# A helical minibinder on the aromatic face of a cell wall binding repeat protein

The binder covered a patch of strands and loops on a cell wall binding repeat-containing protein from Alphaproteobacteria. The strands displayed tryptophan, phenylalanine and tyrosine rings, while the surrounding loops offered exposed backbone and positively charged side chains.

Target sequence: MANAIWYYNRNGEPAFYRDGDNAYRHGKRLYWISGGNWYSNASGAARRELYESGKWLFDNSGTGQFYRS

Starting binder, 79 residues: SKKQLKDMMDSMVETFKEHFPPESAKKMEKLAKEKYKKLAKSMSSSPESRRKAFKEMGQFMQDLWKKAKEEKKKKEKNQ

All structures and outcomes here were computed with a structural model, so they are plausible predictions that no measurement has confirmed.

The binder's helix 1 lay across target Trp56, Phe58 and Tyr67. Its helix 3 ran from the target's Arg10 to Gly12 loop toward the Gly62 to Gly64 loop. Each design was made from, and compared with, the best one so far, called the reference. Edits always refer to the binder.

## The target's strands and flanking loops

The first design combined T15Y and M61Q, and it ranked worse than the start. Binder Thr15 had hydrogen-bonded to the backbone of target Lys55 and rested against Phe58, whereas binder Met61 only grazed target Trp56. The variant could not be placed reliably on the target. Tyrosine may have been too bulky for the threonine's site, though either edit could have been responsible.

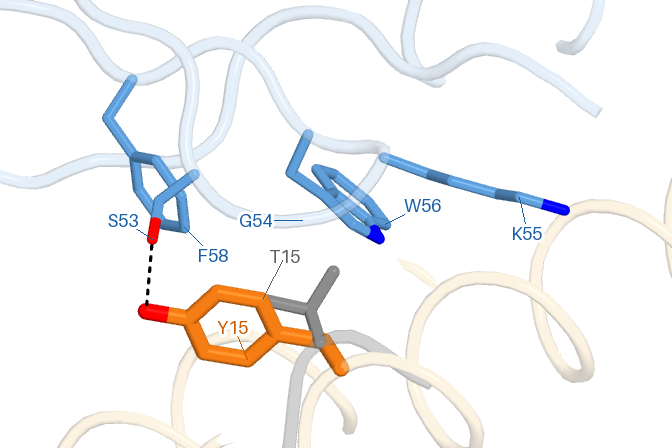
T15Y beside target Lys55, Trp56 and Phe58, with the old side chain in gray, the new one in orange and target residues in blue. The close-ups each come from a single predicted structure, whose polar contacts are dashed; a bond that most other predictions lack is treated as absent in the text.

Q62L, on its own, was predicted to weaken binding. Binder Gln62 had lain against target Thr63 and hydrogen-bonded to the backbone of Gly62 and Gly64. A leucine side chain cannot form such bonds, which probably explains why the binder's position became uncertain.

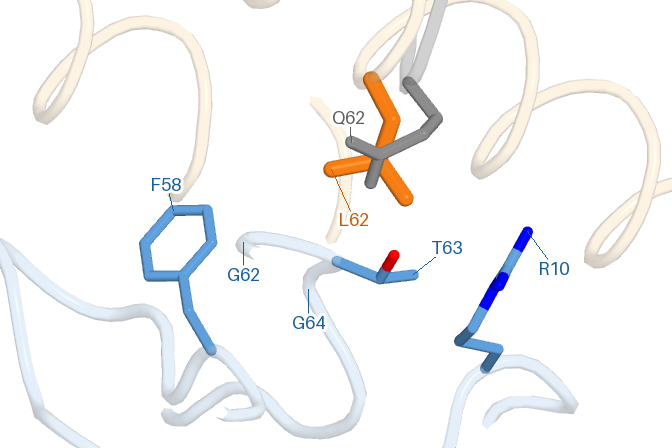
Q62L next to target Gly62, Thr63 and Gly64.

With S11T, E18A and G58S together, the modelled interface deteriorated. Binder Ser11 and Glu18 had hydrogen-bonded to the backbone of target Arg68 and Gly54, respectively, and the backbone of binder Gly58 to target Arg10. No dependable binding arrangement emerged, so the loss of the glutamate could not be separated from the added bulk at the other positions.

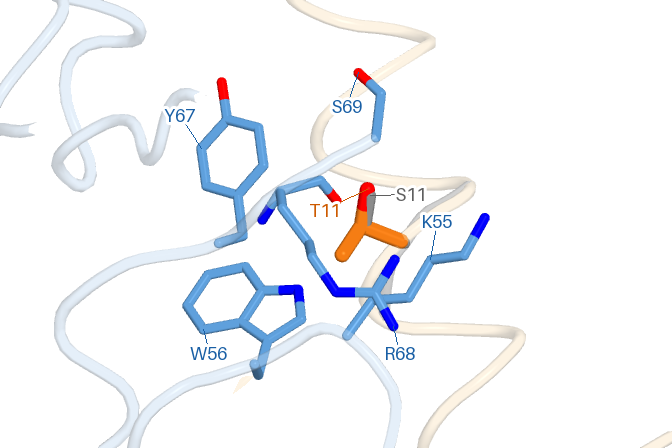
S11T near target Lys55, Tyr67 and Arg68, with the variant superimposed on the reference.

The design carrying Q4F and M61A ranked worse. Binder Gln4 had only brushed target Gly12 and Tyr67, and binder Met61 was similarly marginal at target Trp56. Such light contacts did not explain why the variant lacked a well-defined position.

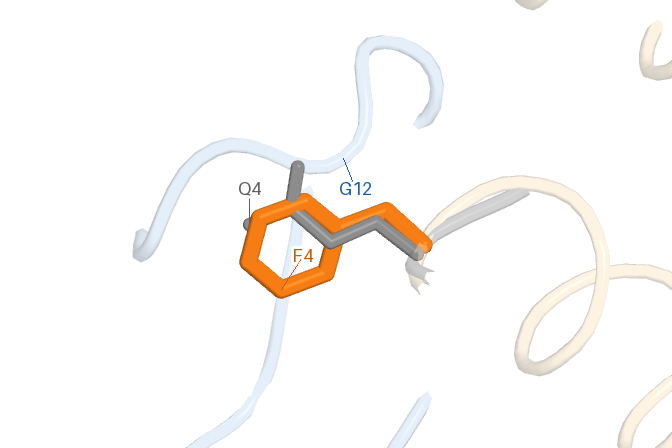
Q4F near target Gly12, with the variant superimposed on the reference.

## The target's Arg10 loop and nearby rings

The single edit F54G was expected to reduce affinity. The ring of binder Phe54 had covered target Arg10, Asn11 and Gly12, and without it the model could not settle on a complex. A broad ring can lie closely against the exposed backbone of a loop, and glycine presumably left that surface bare.

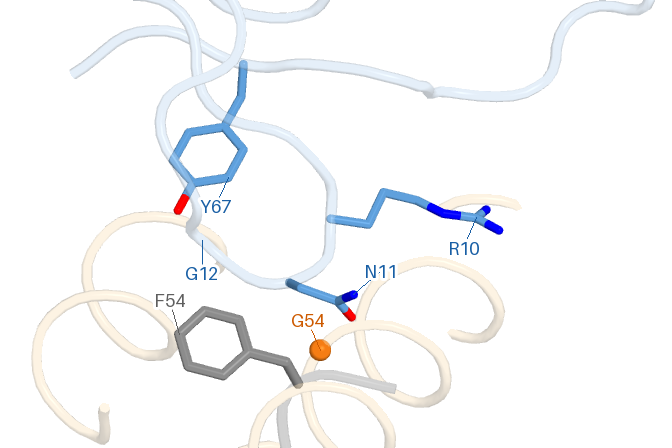
F54G facing target Arg10, Asn11 and Gly12.

Predicted binding was weaker after M8Q, E14V and R50M. Binder Met8 had nestled among target Arg10, Trp56 and Tyr67, binder Glu14 had formed a salt bridge with target Lys55, and binder Arg50 had hydrogen-bonded to the backbone of target Asn11. The edits made a greasy position polar and the charged positions greasy. Any of these could have caused the uncertain placement that followed.

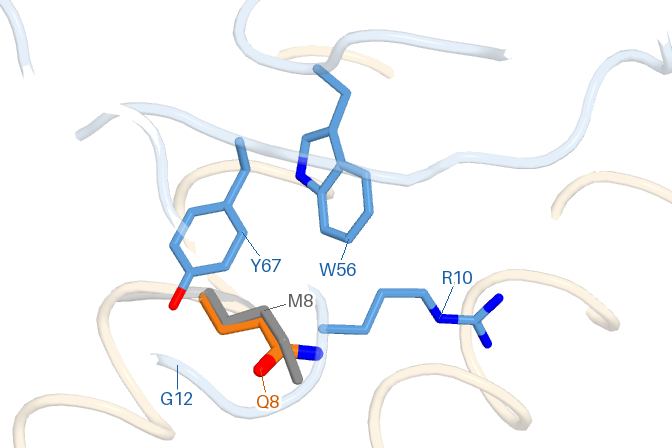
M8Q among target Arg10, Trp56 and Tyr67, with the variant overlaid on the reference.

Pairing S11A with F54A gave a design that ranked worse, leaving the start as the reference. Binder Ser11 had touched target Tyr67 and bonded to the Arg68 backbone, while binder Phe54 had covered the target's Arg10 loop. The new contacts could not be read reliably. Given the F54G result, losing the ring was a sufficient explanation, so the design said little about Ala11.

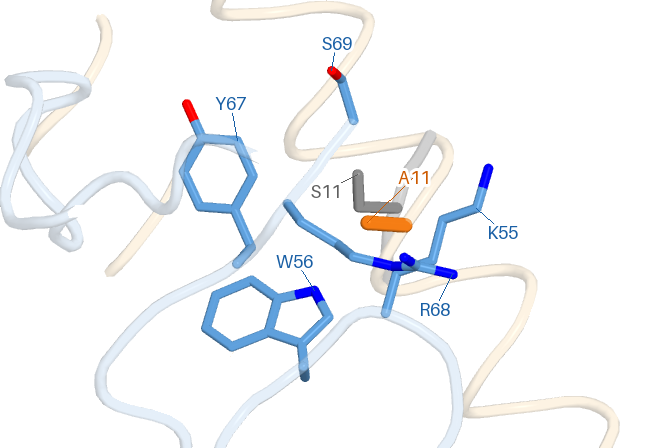
S11A beside target Lys55, Tyr67 and Arg68.

Q59D and W65I were together predicted to strengthen binding greatly, and both were carried forward in a new reference. Binder Gln59 had hardly reached target Arg10, but Asp59 formed a salt bridge with it. Binder Ile65 sat against target Phe58, as the larger Trp65 had.

Contacts changed along helix 1 too. The backbone of binder Met8 gained a hydrogen bond to target Trp56, binder Met12 reached target Phe58, and binder Thr15 lost its bond to the backbone of target Lys55. The charge pairing and the smaller side chain may have let the binder settle differently, but neither edit was tested alone.

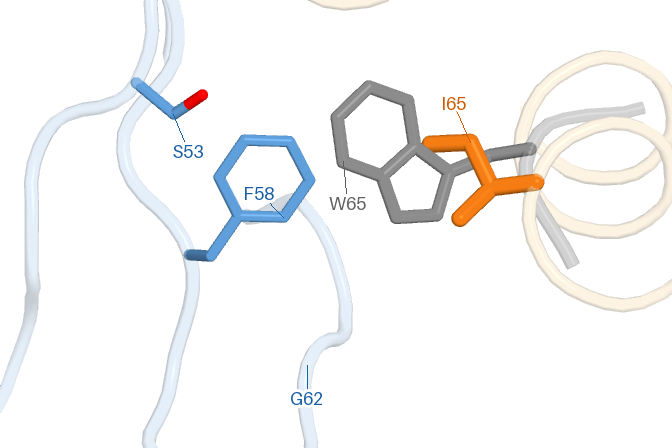
W65I beside target Ser53, Phe58 and Gly62.

Against this reference, E18Q with F54L ranked far worse. Binder Glu18 had hydrogen-bonded to the backbone of target Gly54, and binder Phe54 had lain on target Asn11 and Gly12. Although both edits looked conservative, one removed a charge and the other a flat ring, and the pair left no trustworthy model of the complex.

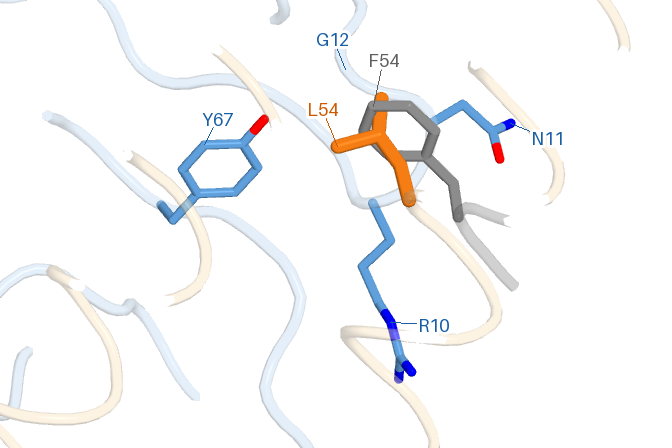
F54L near target Arg10, Asn11 and Gly12.

## Around target Tyr67 and Trp56

D7I was expected to enhance affinity, and it joined the reference. Binder Asp7 had only skimmed target Tyr67 and Ser69, whereas Ile7 packed against both. Nearby, binder Gln4 gained contact with target Tyr8 and Gly12 and a hydrogen bond to Tyr67, although binder Ser11 lost its contact with that ring. A hydrophobic side chain probably suited the tyrosine better than a carboxylate, which is costly to shield from water.

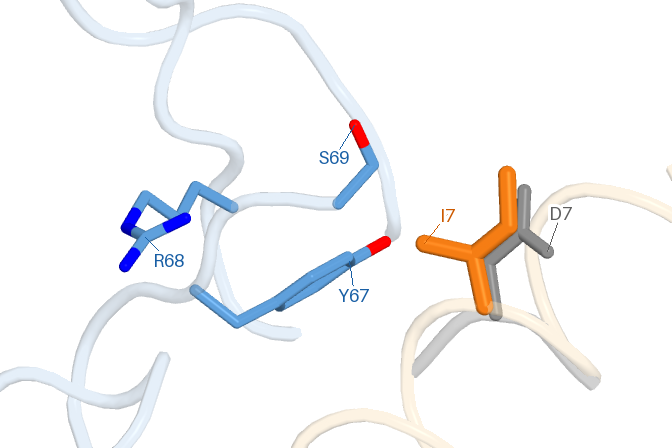
D7I alongside target Tyr67, Arg68 and Ser69.

When Q4R and Q62M were introduced, the modelled interface deteriorated. Binder Arg4 still touched target Tyr8 but lost the Gly12 contact and the hydrogen bond to Tyr67. Binder Met62 lay against target Thr63 and Gly64 without glutamine's bonds to the backbone. Binder Ile7 also came off target Tyr67, and binder Arg50 lost a bond to the backbone of target Gly12. As with Q62L, nonpolar contact seemed a poor substitute for hydrogen bonding, though Q4R may have shared the blame.

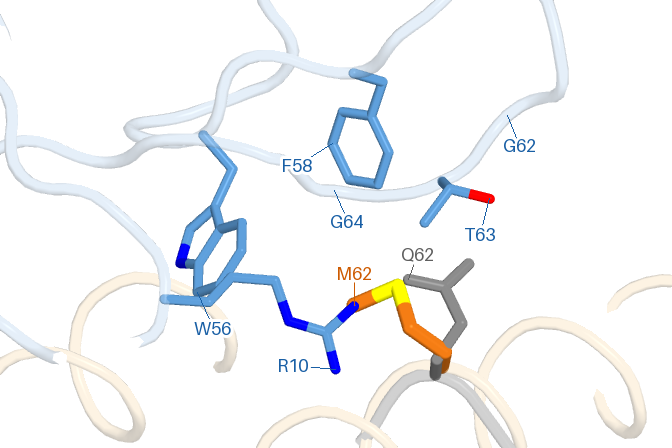
Q62M beside target Gly62, Thr63 and Gly64.

I7R plus M8L made predicted binding much weaker. Binder Ile7 had rested on target Tyr67 and Ser69, and binder Met8 on target Arg10, Trp56 and Tyr67. The variant had no reliable placement. Putting a charge back at position 7 and branching the side chain at position 8 could each have disturbed this cluster.

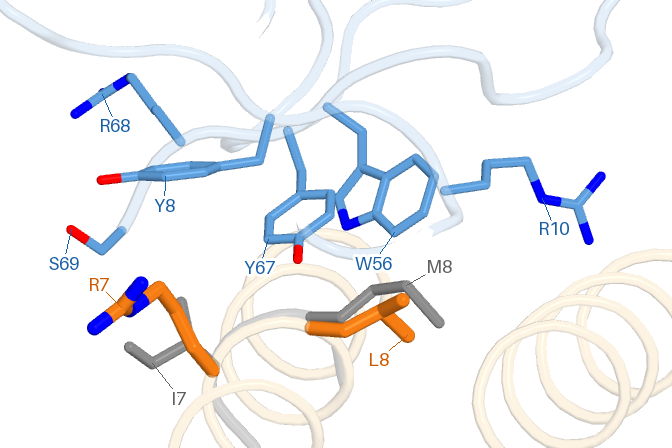
I7R and M8L near target Arg10, Trp56, Tyr67 and Ser69.

A design with M12I, T15W and F54Q ranked far worse. Binder Met12 had spanned target Trp56 and Phe58, binder Thr15 had touched target Phe58 and bonded to the Ser53 backbone, and binder Phe54 had covered the target's Arg10 loop. The new arrangement was too uncertain to interpret. Bulk at position 15 and loss of the ring at 54 both echoed earlier setbacks, leaving the effect of M12I unknown.

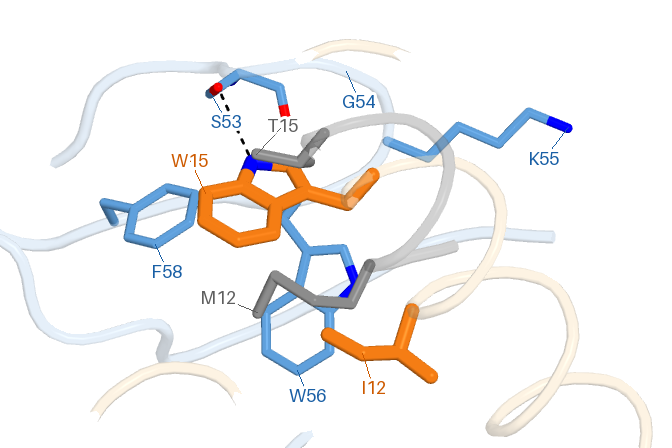
M12I and T15W by target Ser53, Trp56 and Phe58.

M8I alone was expected to reduce affinity sharply. Binder Met8 had fitted among target Arg10, Trp56 and Tyr67, with its backbone bonded to Trp56, and isoleucine left the binder without a clear position. Hydrophobicity was evidently not enough. Together with the glutamine and leucine designs, this suggested that the site favored a side chain that was nonpolar, flexible and unbranched.

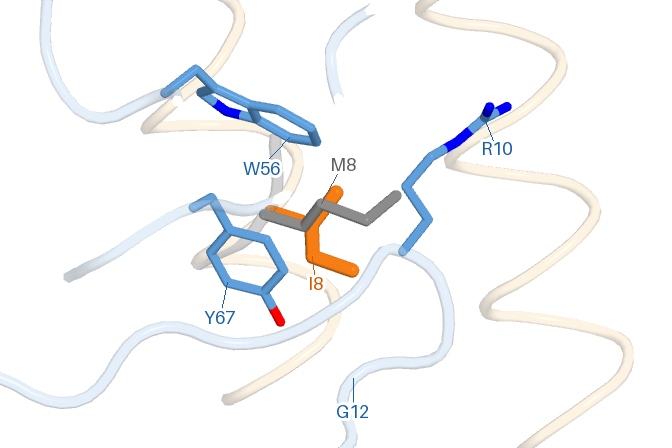
M8I among target Arg10, Gly12, Trp56 and Tyr67.

## The rim at target Asn11, Ser53 and Phe58

By itself, F54L ranked worse. Binder Leu54 retained contact with target Asn11 but not with Arg10 or Gly12. Binder Arg51 gained contact with target Asn11, while hydrogen bonds were lost between binder Arg50 and that residue's backbone, and between the binder's Gly58 backbone and target Arg10. Leucine apparently covered the loop less well than a ring. The drop was smaller than when E18Q accompanied it, but the reference had since acquired Ile7, so the difference could not be assigned to E18Q.

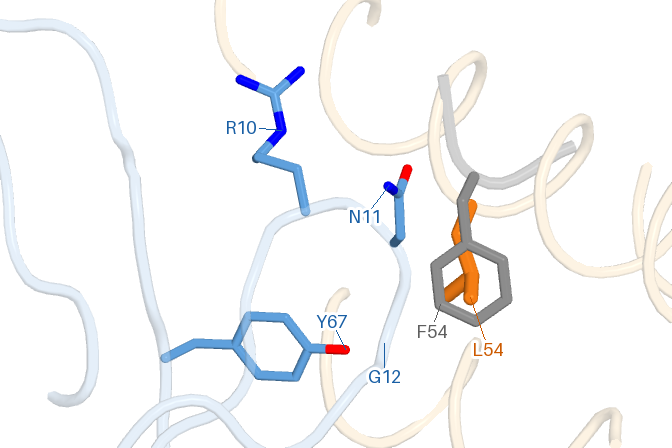
F54L against target Arg10, Asn11 and Gly12.

With S11A, H19V and G58A, the modelled interface improved, and all three edits were kept. Binder Ala11 packed against target Lys55 and Tyr67, replacing serine's hydrogen bond to the Arg68 backbone. Binder Val19 scarcely reached target Ser53, but binder Glu18 took over the packing and hydrogen bonding that His19 had supplied there. Binder Ala58 only grazed target Arg10, without glycine's backbone bond, and binder Glu14 lost its salt bridge to target Lys55. The new contacts along helix 1 may have outweighed these losses, although no single edit could be credited.

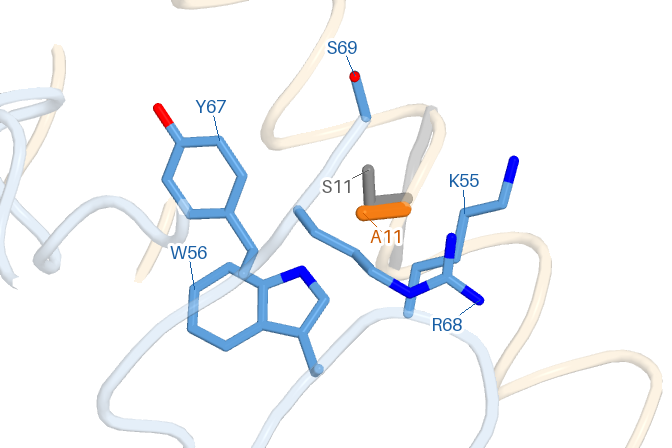
S11A near target Lys55, Trp56, Tyr67 and Arg68.

I65N was predicted to weaken binding and was not kept. Binder Ile65 had sat against target Phe58, which Asn65 hardly touched. Binder Ala58 gained packing against target Arg10, while binder Glu18 lost its packing against target Ser53. Since both tryptophan and isoleucine had engaged the target's ring, asparagine was probably too small and polar for this position.

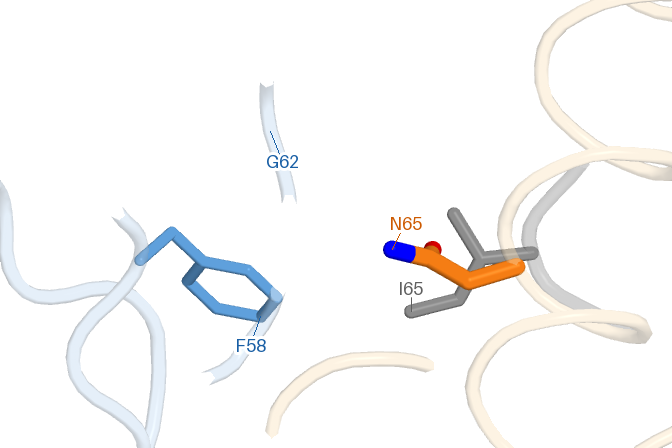
I65N beside target Phe58 and Gly62.

## The whole interface

The best design carried D7I, S11A, H19V, G58A, Q59D and W65I. It ranked far better than the start, and its interface was predicted with confidence.

Final binder sequence: SKKQLKIMMDAMVETFKEVFPPESAKKMEKLAKEKYKKLAKSMSSSPESRRKAFKEMADFMQDLIKKAKEEKKKKEKNQ

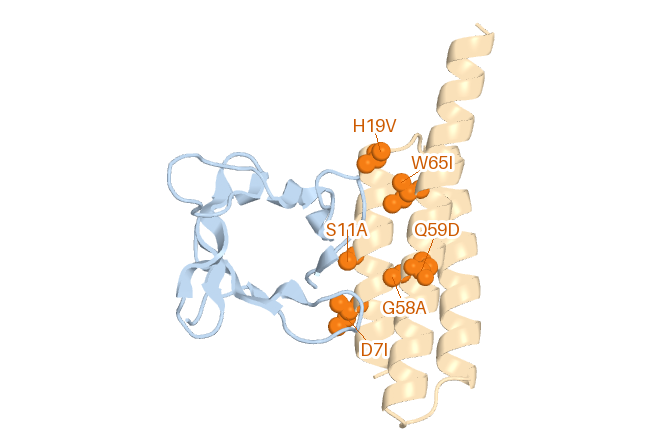
The final complex, with the target in pale blue, the binder in pale orange and side chains that differ from the start as orange spheres.

The predictions favored a binder that covered the target's aromatic rings with nonpolar side chains. Binder Met8 lay on target Trp56 and Tyr67, binder Ile7 and Ala11 on target Tyr67, and binder Met12 and Ile65 on target Phe58. Single edits supported flexible methionine at position 8, isoleucine over short polar residues at 7 and 65, and a flat ring at 54 against the target's Arg10 loop.

Around that core, the predictions favored polar partners for the target's edges. Binder Gln62, bonded to the backbone of target Gly62 and Gly64, had the most direct support. Less firmly established were binder Asp59 opposite target Arg10, binder Gln4 at target Tyr67, binder Arg50 at target Asn11 and Gly12, and binder Thr15 and Glu18 around target Ser53.

The changes to avoid, by these predictions, were branching at binder position 8, removing the ring at 54, replacing the amide at 62 with a nonpolar group, and placing a small polar residue at 65. A charge at 7 also looked unfavorable, as did large aromatics at 15, though the latter were only seen alongside other edits.